Student: The target is DNA-binding protein H-NS-like C-terminal domain-containing protein.

Target sequence: MATYKQLVAEKAALEAKLVEARATEVAGVIEQIQTLMAEYELTVDDLAPRRRRGRPAAGDKPKAAAKEKASLPAKYMDPKTGATWTGRGRAPAWLGKNRDKFLIPEA

Starting antibody Fv: VH: QVQLQESGPGLVKPSETLSLTCTVSGFSVSTAVIHWVRQAPGKGLEWLGVINGKGVAAYNTPFTSRLTISVDTSKNQFSLKLSSVTAADTAVYYCARTDPDNNVHWGQGTLVTVSS VL: EIVLTQSPDFQSVTPKEKVTITCRASQSVESNLHWYQQKPDQSPKLLIKHASTLVSGIPSRFSGSGSGTDFTLTINSLEAEDAATYYCQQDDELLNTFGQGTKLEIK

The two are predicted to dock like this:
Amino acid sequence: MATYKQLVAEKAALEAKLVEARATEVAGVIEQIQTLMAEYELTVDDLAPRRRRGRPAAGDKPKAAAKEKASLPAKYMDPKTGATWTGRGRAPAWLGKNRDKFLIPEA
Amino acid sequence: QVQLQESGPGLVKPSETLSLTCTVSGFSVSTAVIHWVRQAPGKGLEWLGVINGKGVAAYNTPFTSRLTISVDTSKNQFSLKLSSVTAADTAVYYCARTDPDNNVHWGQGTLVTVSS
Amino acid sequence: EIVLTQSPDFQSVTPKEKVTITCRASQSVESNLHWYQQKPDQSPKLLIKHASTLVSGIPSRFSGSGSGTDFTLTINSLEAEDAATYYCQQDDELLNTFGQGTKLEIK
């Protein structure tokens, strides 16, 4: 008969596996979306509802046009998926609470 | 079927650059994550670095000044260069591919001996 | 740097007995701890991923447990073919590390 402590430990282990599986699946889906967006030169504004009419989003249009050759070098990398982040803008979810774990060391 | 194969010279002279190639198949190189690991004779495994399919690499701290890992997606190849080698760099060198589920596929390894 | 310390470094064991190998991390790696088996002149072979998940094709006599800093690999009934060196490895952070290894020999 499993003890209460054993059941709690098993539940925590299963929850950890679930979180990891979801993170992996979501990362794959995001990568697919990003690939399609790059292929068709879509931006976030192209996907947004038309309710962005009065909002000052001028930077979004220039960012889409200047994207490829002006990107900053990666500063962080997720070794599980190969995803990277420059350190600018909104932090990706895969960094979690301790982003130092994913920092690419400088030479 | 996932396959990785390391290749390079078996012998390198001290102070020269060790250069290895990992040729891969059975997975998309552009989304791949490749690790390099070495093992000196009779010693444990030592993690060297990792690279993604876009060429972004990270290196183990002792190697940041000497190690370069790169990818050529048109040739399905990952490369490792280690400069200024000494006898301490004699090892079997492995490349390994991981996927997001932490499944791992290893190459067979290639021995590199650093000797005059 | 996360240091993984295995215990014991070496163990000579009798077939059919239970074998326990421990791995202690210098800081929490949560469940991001994996176990490898390596036989002479062979590439490492993944046995256990995420502390406790048995890899497909690996005999059920192998199991793993632990989280945080203290981990255990167990071989419930040792077979002669299990003579090998065993390594723990963490990928909790971008820079991976391996334990120093535990060599198992058959008496």

Tutor: Every structure here is a prediction, and every binding outcome is inferred from those structures rather than measured.

Student: Numbering sequentially along each chain, what does light-chain Glu30→Asp do?

Tutor: Predicted binding stays about the same. This CDR-L1 glutamate only grazes target Lys101, and the shorter aspartate has no consistent partner. So faint a contact apparently costs little to lose, and the starting design remains the running best.

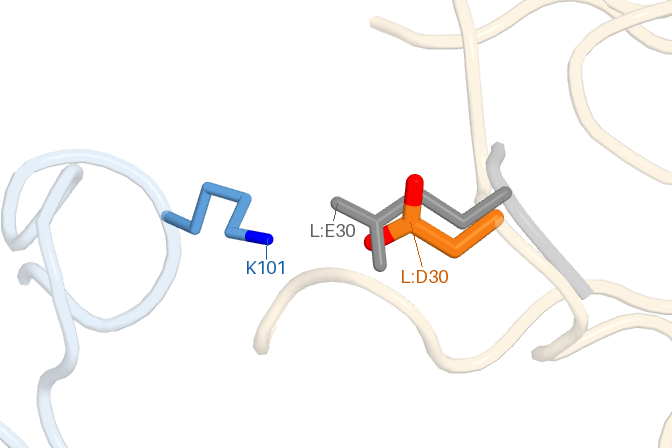
Light-chain Glu30→Asp near target Lys101, with the old side chain gray, the new one orange and target residues blue. Only one of the repeated predictions is pictured each time, with dashes for its possible hydrogen bonds; the text goes by what most predictions agree on, which may be fewer bonds.

Student: What about light-chain Ser52→Thr, in CDR-L2?

Tutor: It is expected to neither help nor hurt. Neither residue keeps contact with the target, so the added methyl group has no obvious surface to cover. Serine stays.

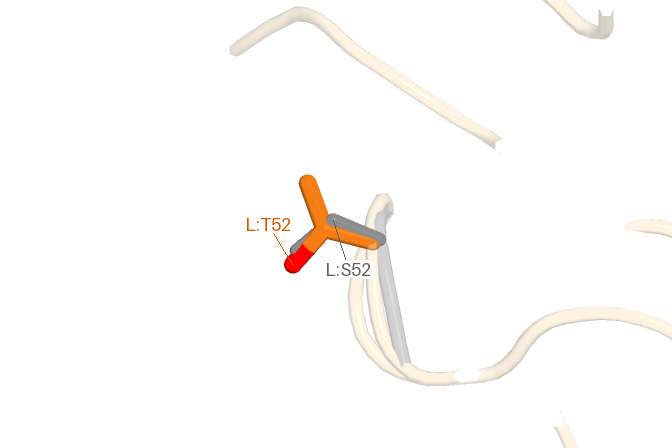
Light-chain Ser52→Thr, with no target residue close enough to draw.

Student: And light-chain Leu94→Glu?

Tutor: This mutant is predicted to bind far worse. The CDR-L3 leucine nestles among target Met77, Pro79, Phe102 and Ile104, while its backbone hydrogen-bonds to that of target Lys101. With glutamate, the antibody cannot be placed reliably. Burying a charge among those nonpolar side chains is probably too costly, and leucine stays.

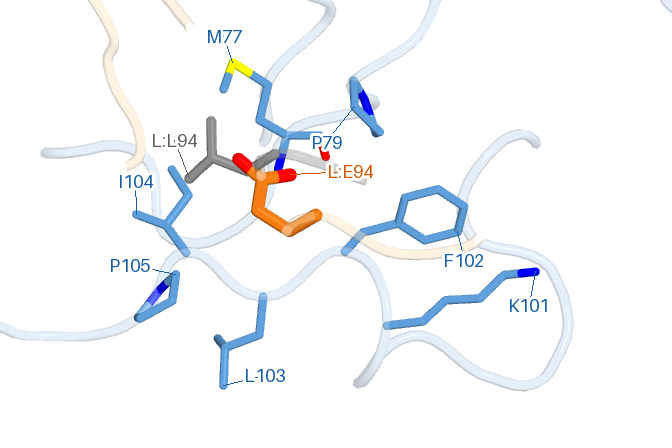
Light-chain Leu94→Glu among target Met77, Pro79, Phe102 and Ile104.

Student: How does heavy-chain Val50→Ala + light-chain Leu94→Ile fare?

Tutor: The pair is predicted to destabilize the complex severely and is dropped. Heavy-chain Val50, in CDR-H2, lightly brushes target Met77, part of the patch that holds the leucine. No dependable arrangement emerges for the mutant. Isoleucine branches nearer the backbone and may fit badly, or alanine may leave a gap, but the effects cannot be separated.

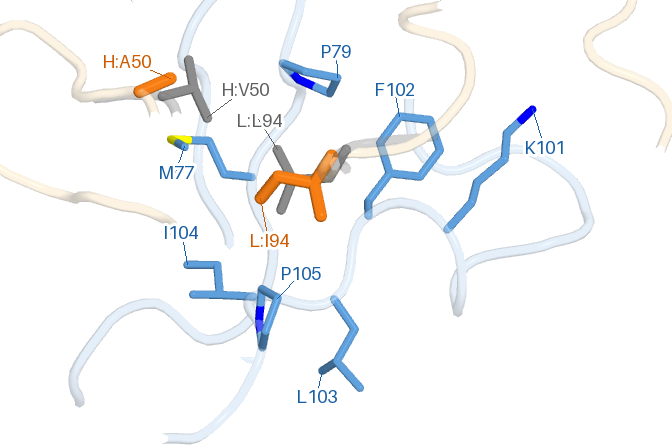
Heavy-chain Val50→Ala + light-chain Leu94→Ile, with target Met77, Pro79, Phe102 and Ile104.

Student: What happens with heavy-chain Tyr59→Met?

Tutor: The mutant is predicted to bind about as well as the running best, which stands. Either side chain at this CDR-H2 position only skims target Pro105. Target Met77 trades its contact with heavy-chain Val56 for one with heavy-chain Val50, with no evident benefit.

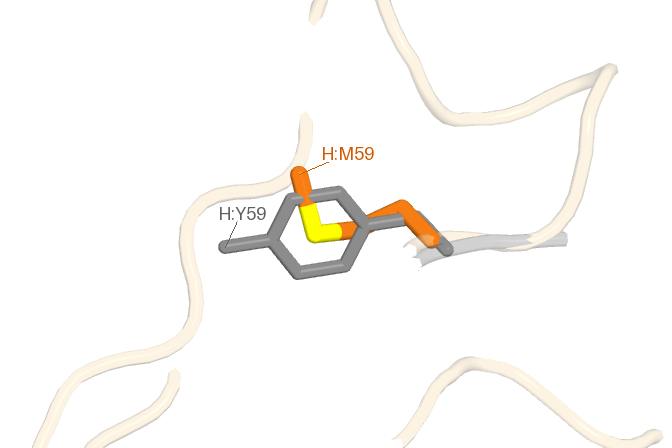
Heavy-chain Tyr59→Met, with no target residue near enough to show.

Student: And heavy-chain Pro100→Glu, in CDR-H3?

Tutor: Predicted stability is essentially unchanged, so proline stays. It has only a glancing contact with target Lys80, and glutamate finds no lasting partner. Target Met77 again switches valines, and light-chain Asp92 fits less closely against target Lys101. Placing an acid near a lysine does not guarantee a salt bridge.

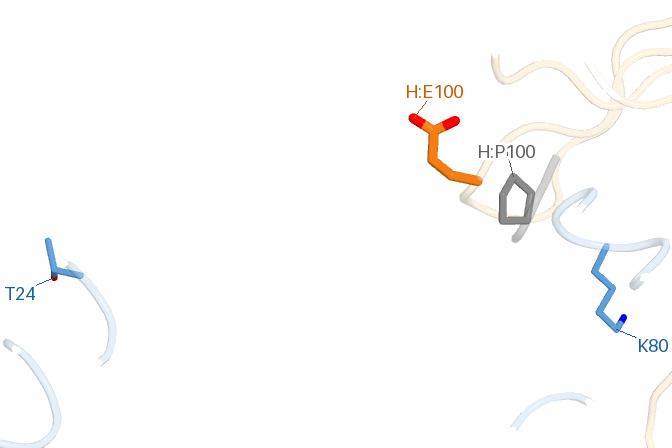
Heavy-chain Pro100→Glu, with target Thr24 and Lys80.

Student: What does light-chain Glu93→Arg do?

Tutor: This mutant is predicted to bind better and becomes the running best. Both CDR-L3 side chains lie against target Lys101, but arginine brings a positive charge close to the lysine's own. That would ordinarily be unfavorable, so the contacts do not explain the gain.

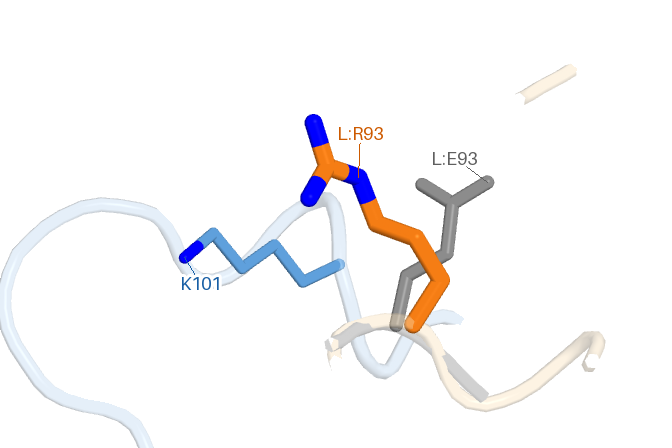
Light-chain Glu93→Arg beside target Lys101.

Student: With that arginine carried forward, what about heavy-chain Thr98→Lys?

Tutor: It is expected to make little difference and is not kept. The CDR-H3 threonine sits at the fringe of target Pro79, and lysine only brushes Pro79 and Lys80. Heavy-chain Val50 gains contact with target Met77, while heavy-chain Pro100 loses contact with target Thr81 and heavy-chain Asn102 loses its hydrogen bond to target Lys80. These shifts may offset one another.

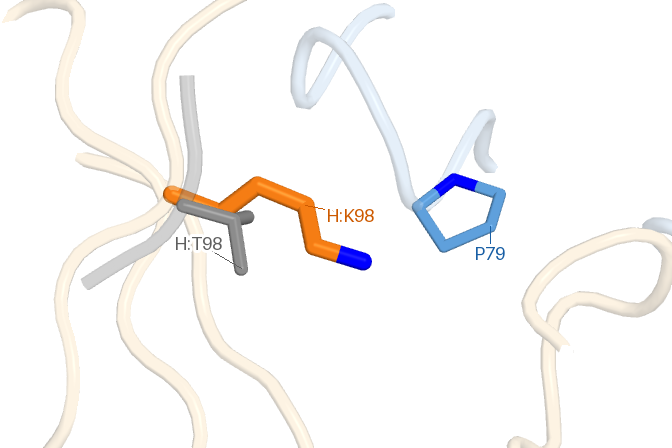
Heavy-chain Thr98→Lys near target Pro79.

Student: How about heavy-chain Asn52→Thr?

Tutor: That change is expected to hurt, so asparagine stays. In CDR-H2, it rests against target Met77 and Gly82 and hydrogen-bonds to the glycine's backbone. Threonine keeps the packing but loses the bond, perhaps because its hydroxyl cannot reach as far as the amide. Heavy-chain Pro100 also slips off target Thr81.

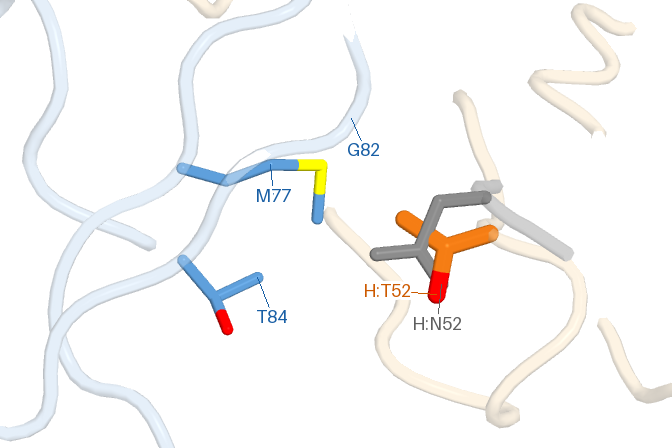
Heavy-chain Asn52→Thr, with target Met77, Gly82 and Thr84.

Student: And heavy-chain Pro100→Ala?

Tutor: Predicted binding is much the same. In the running best, proline leans on target Thr81, whereas alanine just reaches Thr81 and Lys80. Proline stays, though the similar results with alanine and glutamate suggest its ring contributes little.

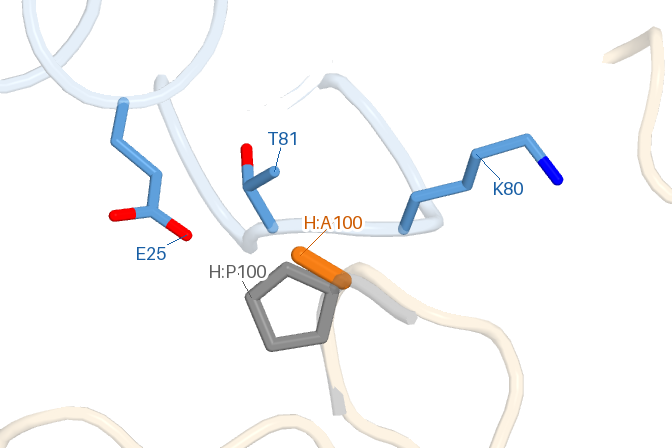
Heavy-chain Pro100→Ala, with target Glu25, Lys80 and Thr81.

Student: What comes of heavy-chain Ala57→Lys + light-chain Leu94→Asp?

Tutor: Together they are expected to hurt badly, and neither is kept. The CDR-H2 alanine lies at the edge of target Met77 and Ile104, so both changes put charge near the leucine's nonpolar patch. The mutant has no trustworthy placement. Losing leucine is a plausible cause, given the glutamate result there, but lysine may contribute too.

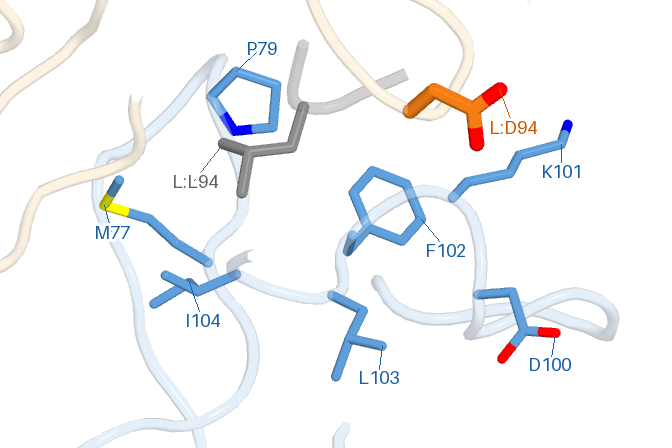
Light-chain Leu94→Asp among target Met77, Pro79, Phe102 and Ile104.

Student: What about light-chain Asp92→Pro?

Tutor: It is predicted to destabilize the complex greatly. This CDR-L3 aspartate lies against target Lys101 and forms a salt bridge with it. With proline, the binding geometry becomes uncertain. Proline removes the charge and restricts the backbone, which could also disturb light-chain Leu94. Aspartate stays.

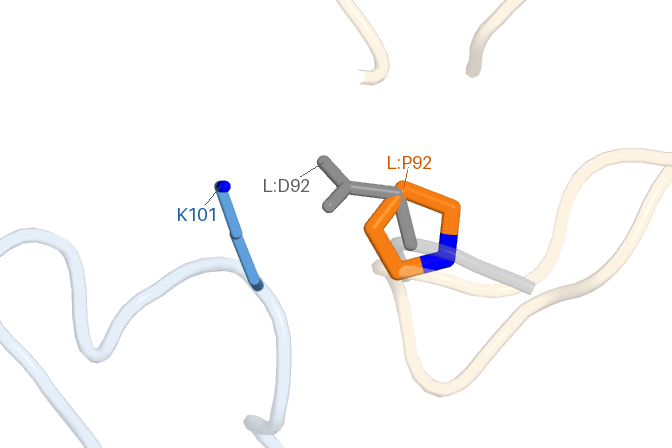
Light-chain Asp92→Pro beside target Lys101.

Student: And light-chain Asp92→Glu?

Tutor: This mutant is predicted to bind worse and is set aside. Glutamate preserves both the packing and the salt bridge with target Lys101. However, that lysine loses a salt bridge it makes with light-chain Glu30 in the running best, and is no longer as close to the charge of light-chain Arg93. The longer acid may hold the lysine in a poorer position, suggesting that reach matters as well as charge.

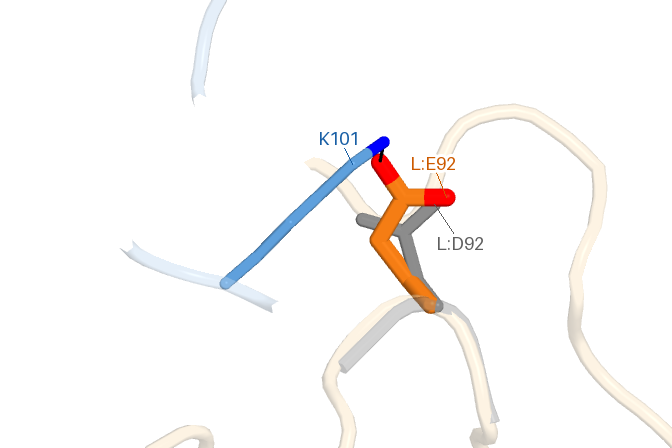
Light-chain Asp92→Glu beside target Lys101.

Student: How does heavy-chain Val33→Ile, in CDR-H1, compare?

Tutor: The change is expected to be roughly neutral. Both residues sit against target Thr81, although with isoleucine heavy-chain Pro100 loses its contact there. The extra carbon seems tolerated without adding anything, and valine stays.

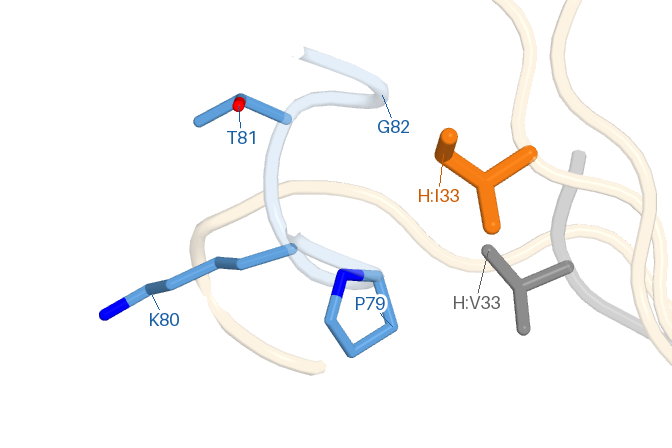
Heavy-chain Val33→Ile, with target Pro79, Lys80, Thr81 and Gly82.

Student: What does heavy-chain Tyr59→Ala do?

Tutor: It is predicted to stabilize the complex, and joins light-chain Arg93 in the running best. Alanine, like tyrosine, hardly meets target Pro105. Target Met77 moves from heavy-chain Val56 to Val50, but methionine at this position gives the same shift without a gain. The contacts therefore leave the improvement unexplained.

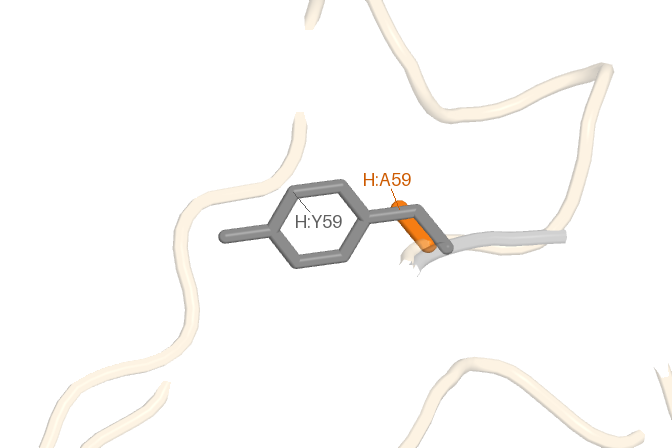
Heavy-chain Tyr59→Ala, with no target residue within drawing range.

Student: And heavy-chain Val56→Trp + light-chain Arg93→Trp?

Tutor: This mutant is predicted to bind far worse and is dropped. The CDR-H2 valine contacts target Ala74 and Thr84, and the arginine lies along target Lys101. With both tryptophans, no convincing complex emerges. Their large rings may crowd the interface, though neither can be blamed individually.

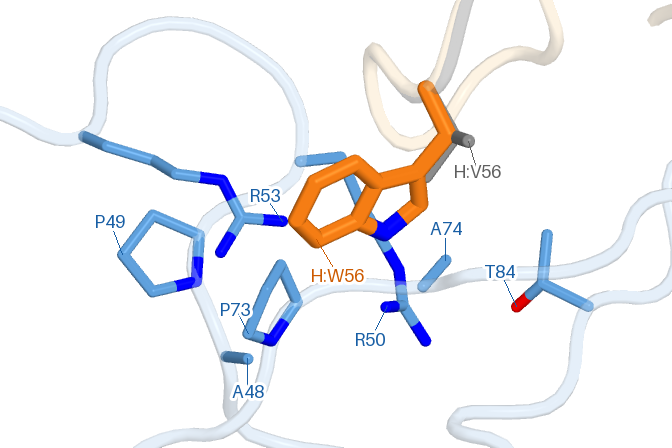
Heavy-chain Val56→Trp, with target residues including Pro73, Ala74 and Thr84.

Student: What about light-chain Leu94→Tyr?

Tutor: Tyrosine is expected to hurt severely, so leucine stays. The fit against target Met77, Pro79, Phe102 and Ile104 gives way to an uncertain placement. The patch probably cannot accommodate a long, rigid ring tipped with a hydroxyl, so merely avoiding charge here seems insufficient.

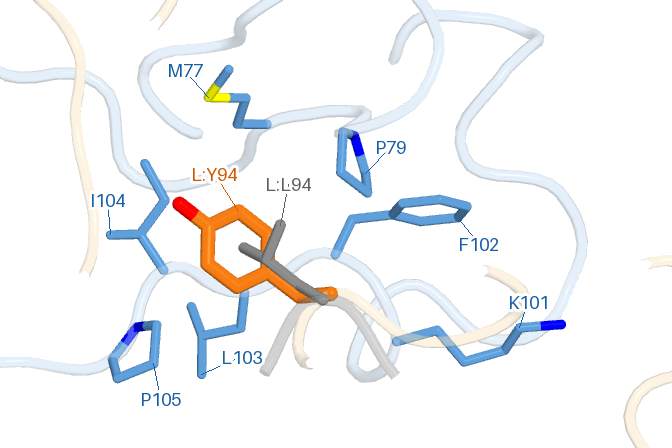
Light-chain Leu94→Tyr among target Met77, Pro79, Phe102 and Ile104.

Student: How does heavy-chain Val56→Ala + heavy-chain Asn102→Glu fare?

Tutor: The pair is expected to help, and both changes enter the running best. Alanine gives up valine's packing against target Ala74 and Thr84, only grazing Met77 and Thr84. In CDR-H3, glutamate replaces asparagine's hydrogen bond to target Lys80 with a salt bridge. Heavy-chain His35 also settles against target Pro79. The new charge pair is a plausible reason for the gain, but neither change appears alone, so the credit belongs to the combination.

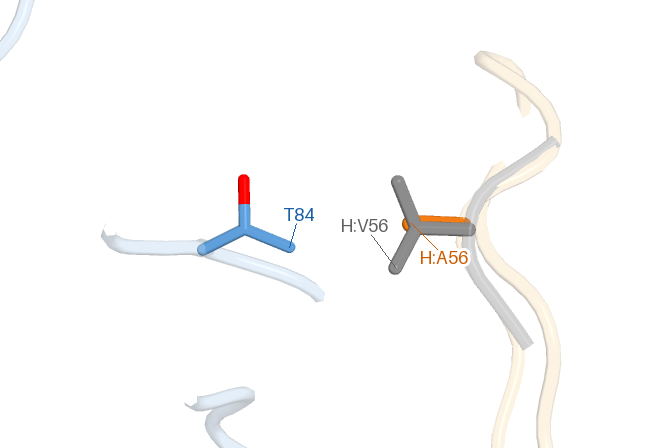
Heavy-chain Val56→Ala near target Thr84.

Student: Which design is best overall?

Tutor: It carries light-chain Glu93→Arg with heavy-chain Val56→Ala + Tyr59→Ala + Asn102→Glu. It is predicted to bind far better than the starting design, with moderate confidence in the modelled interface.

Final sequence: VH: QVQLQESGPGLVKPSETLSLTCTVSGFSVSTAVIHWVRQAPGKGLEWLGVINGKGAAAANTPFTSRLTISVDTSKNQFSLKLSSVTAADTAVYYCARTDPDENVHWGQGTLVTVSS VL: EIVLTQSPDFQSVTPKEKVTITCRASQSVESNLHWYQQKPDQSPKLLIKHASTLVSGIPSRFSGSGSGTDFTLTINSLEAEDAATYYCQQDDRLLNTFGQGTKLEIK

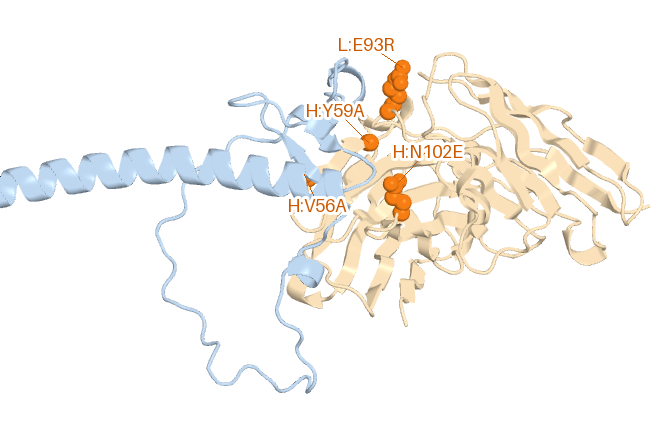
The whole final complex, with the target pale blue, the binder pale orange and side chains that differ from the start as orange spheres.

Student: So what does this target want from a binder?

Tutor: The predictions favor a closely fitted nonpolar center with acids on either side. Light-chain Leu94 fills the patch formed by target Met77, Pro79, Phe102 and Ile104. Around it, heavy-chain Val50 meets target Met77, heavy-chain Ala58 meets target Ile104, and light-chain Leu95 meets target Pro105.

The acids serve the target's lysines. Target Lys80 pairs with light-chain Asp91 and heavy-chain Glu102, and hydrogen-bonds to light-chain Asn32. Target Lys101 pairs with light-chain Glu30 and Asp92, with the shorter acid preferred at 92. Polar groups that reach the target's backbone complete the fit: heavy-chain Asn52 to target Gly82, and heavy-chain His35 to target Pro79. Valine or isoleucine at heavy-chain 33 covers target Thr81. Light-chain Arg93 and heavy-chain Ala59 are also favored, for reasons the contacts do not reveal.

The predictions argue against charge or tyrosine at light-chain 94, and even isoleucine there is disfavored when paired with heavy-chain Ala50. They also discourage proline or glutamate at light-chain 92, threonine at heavy-chain 52, and tryptophans together at heavy-chain 56 and light-chain 93.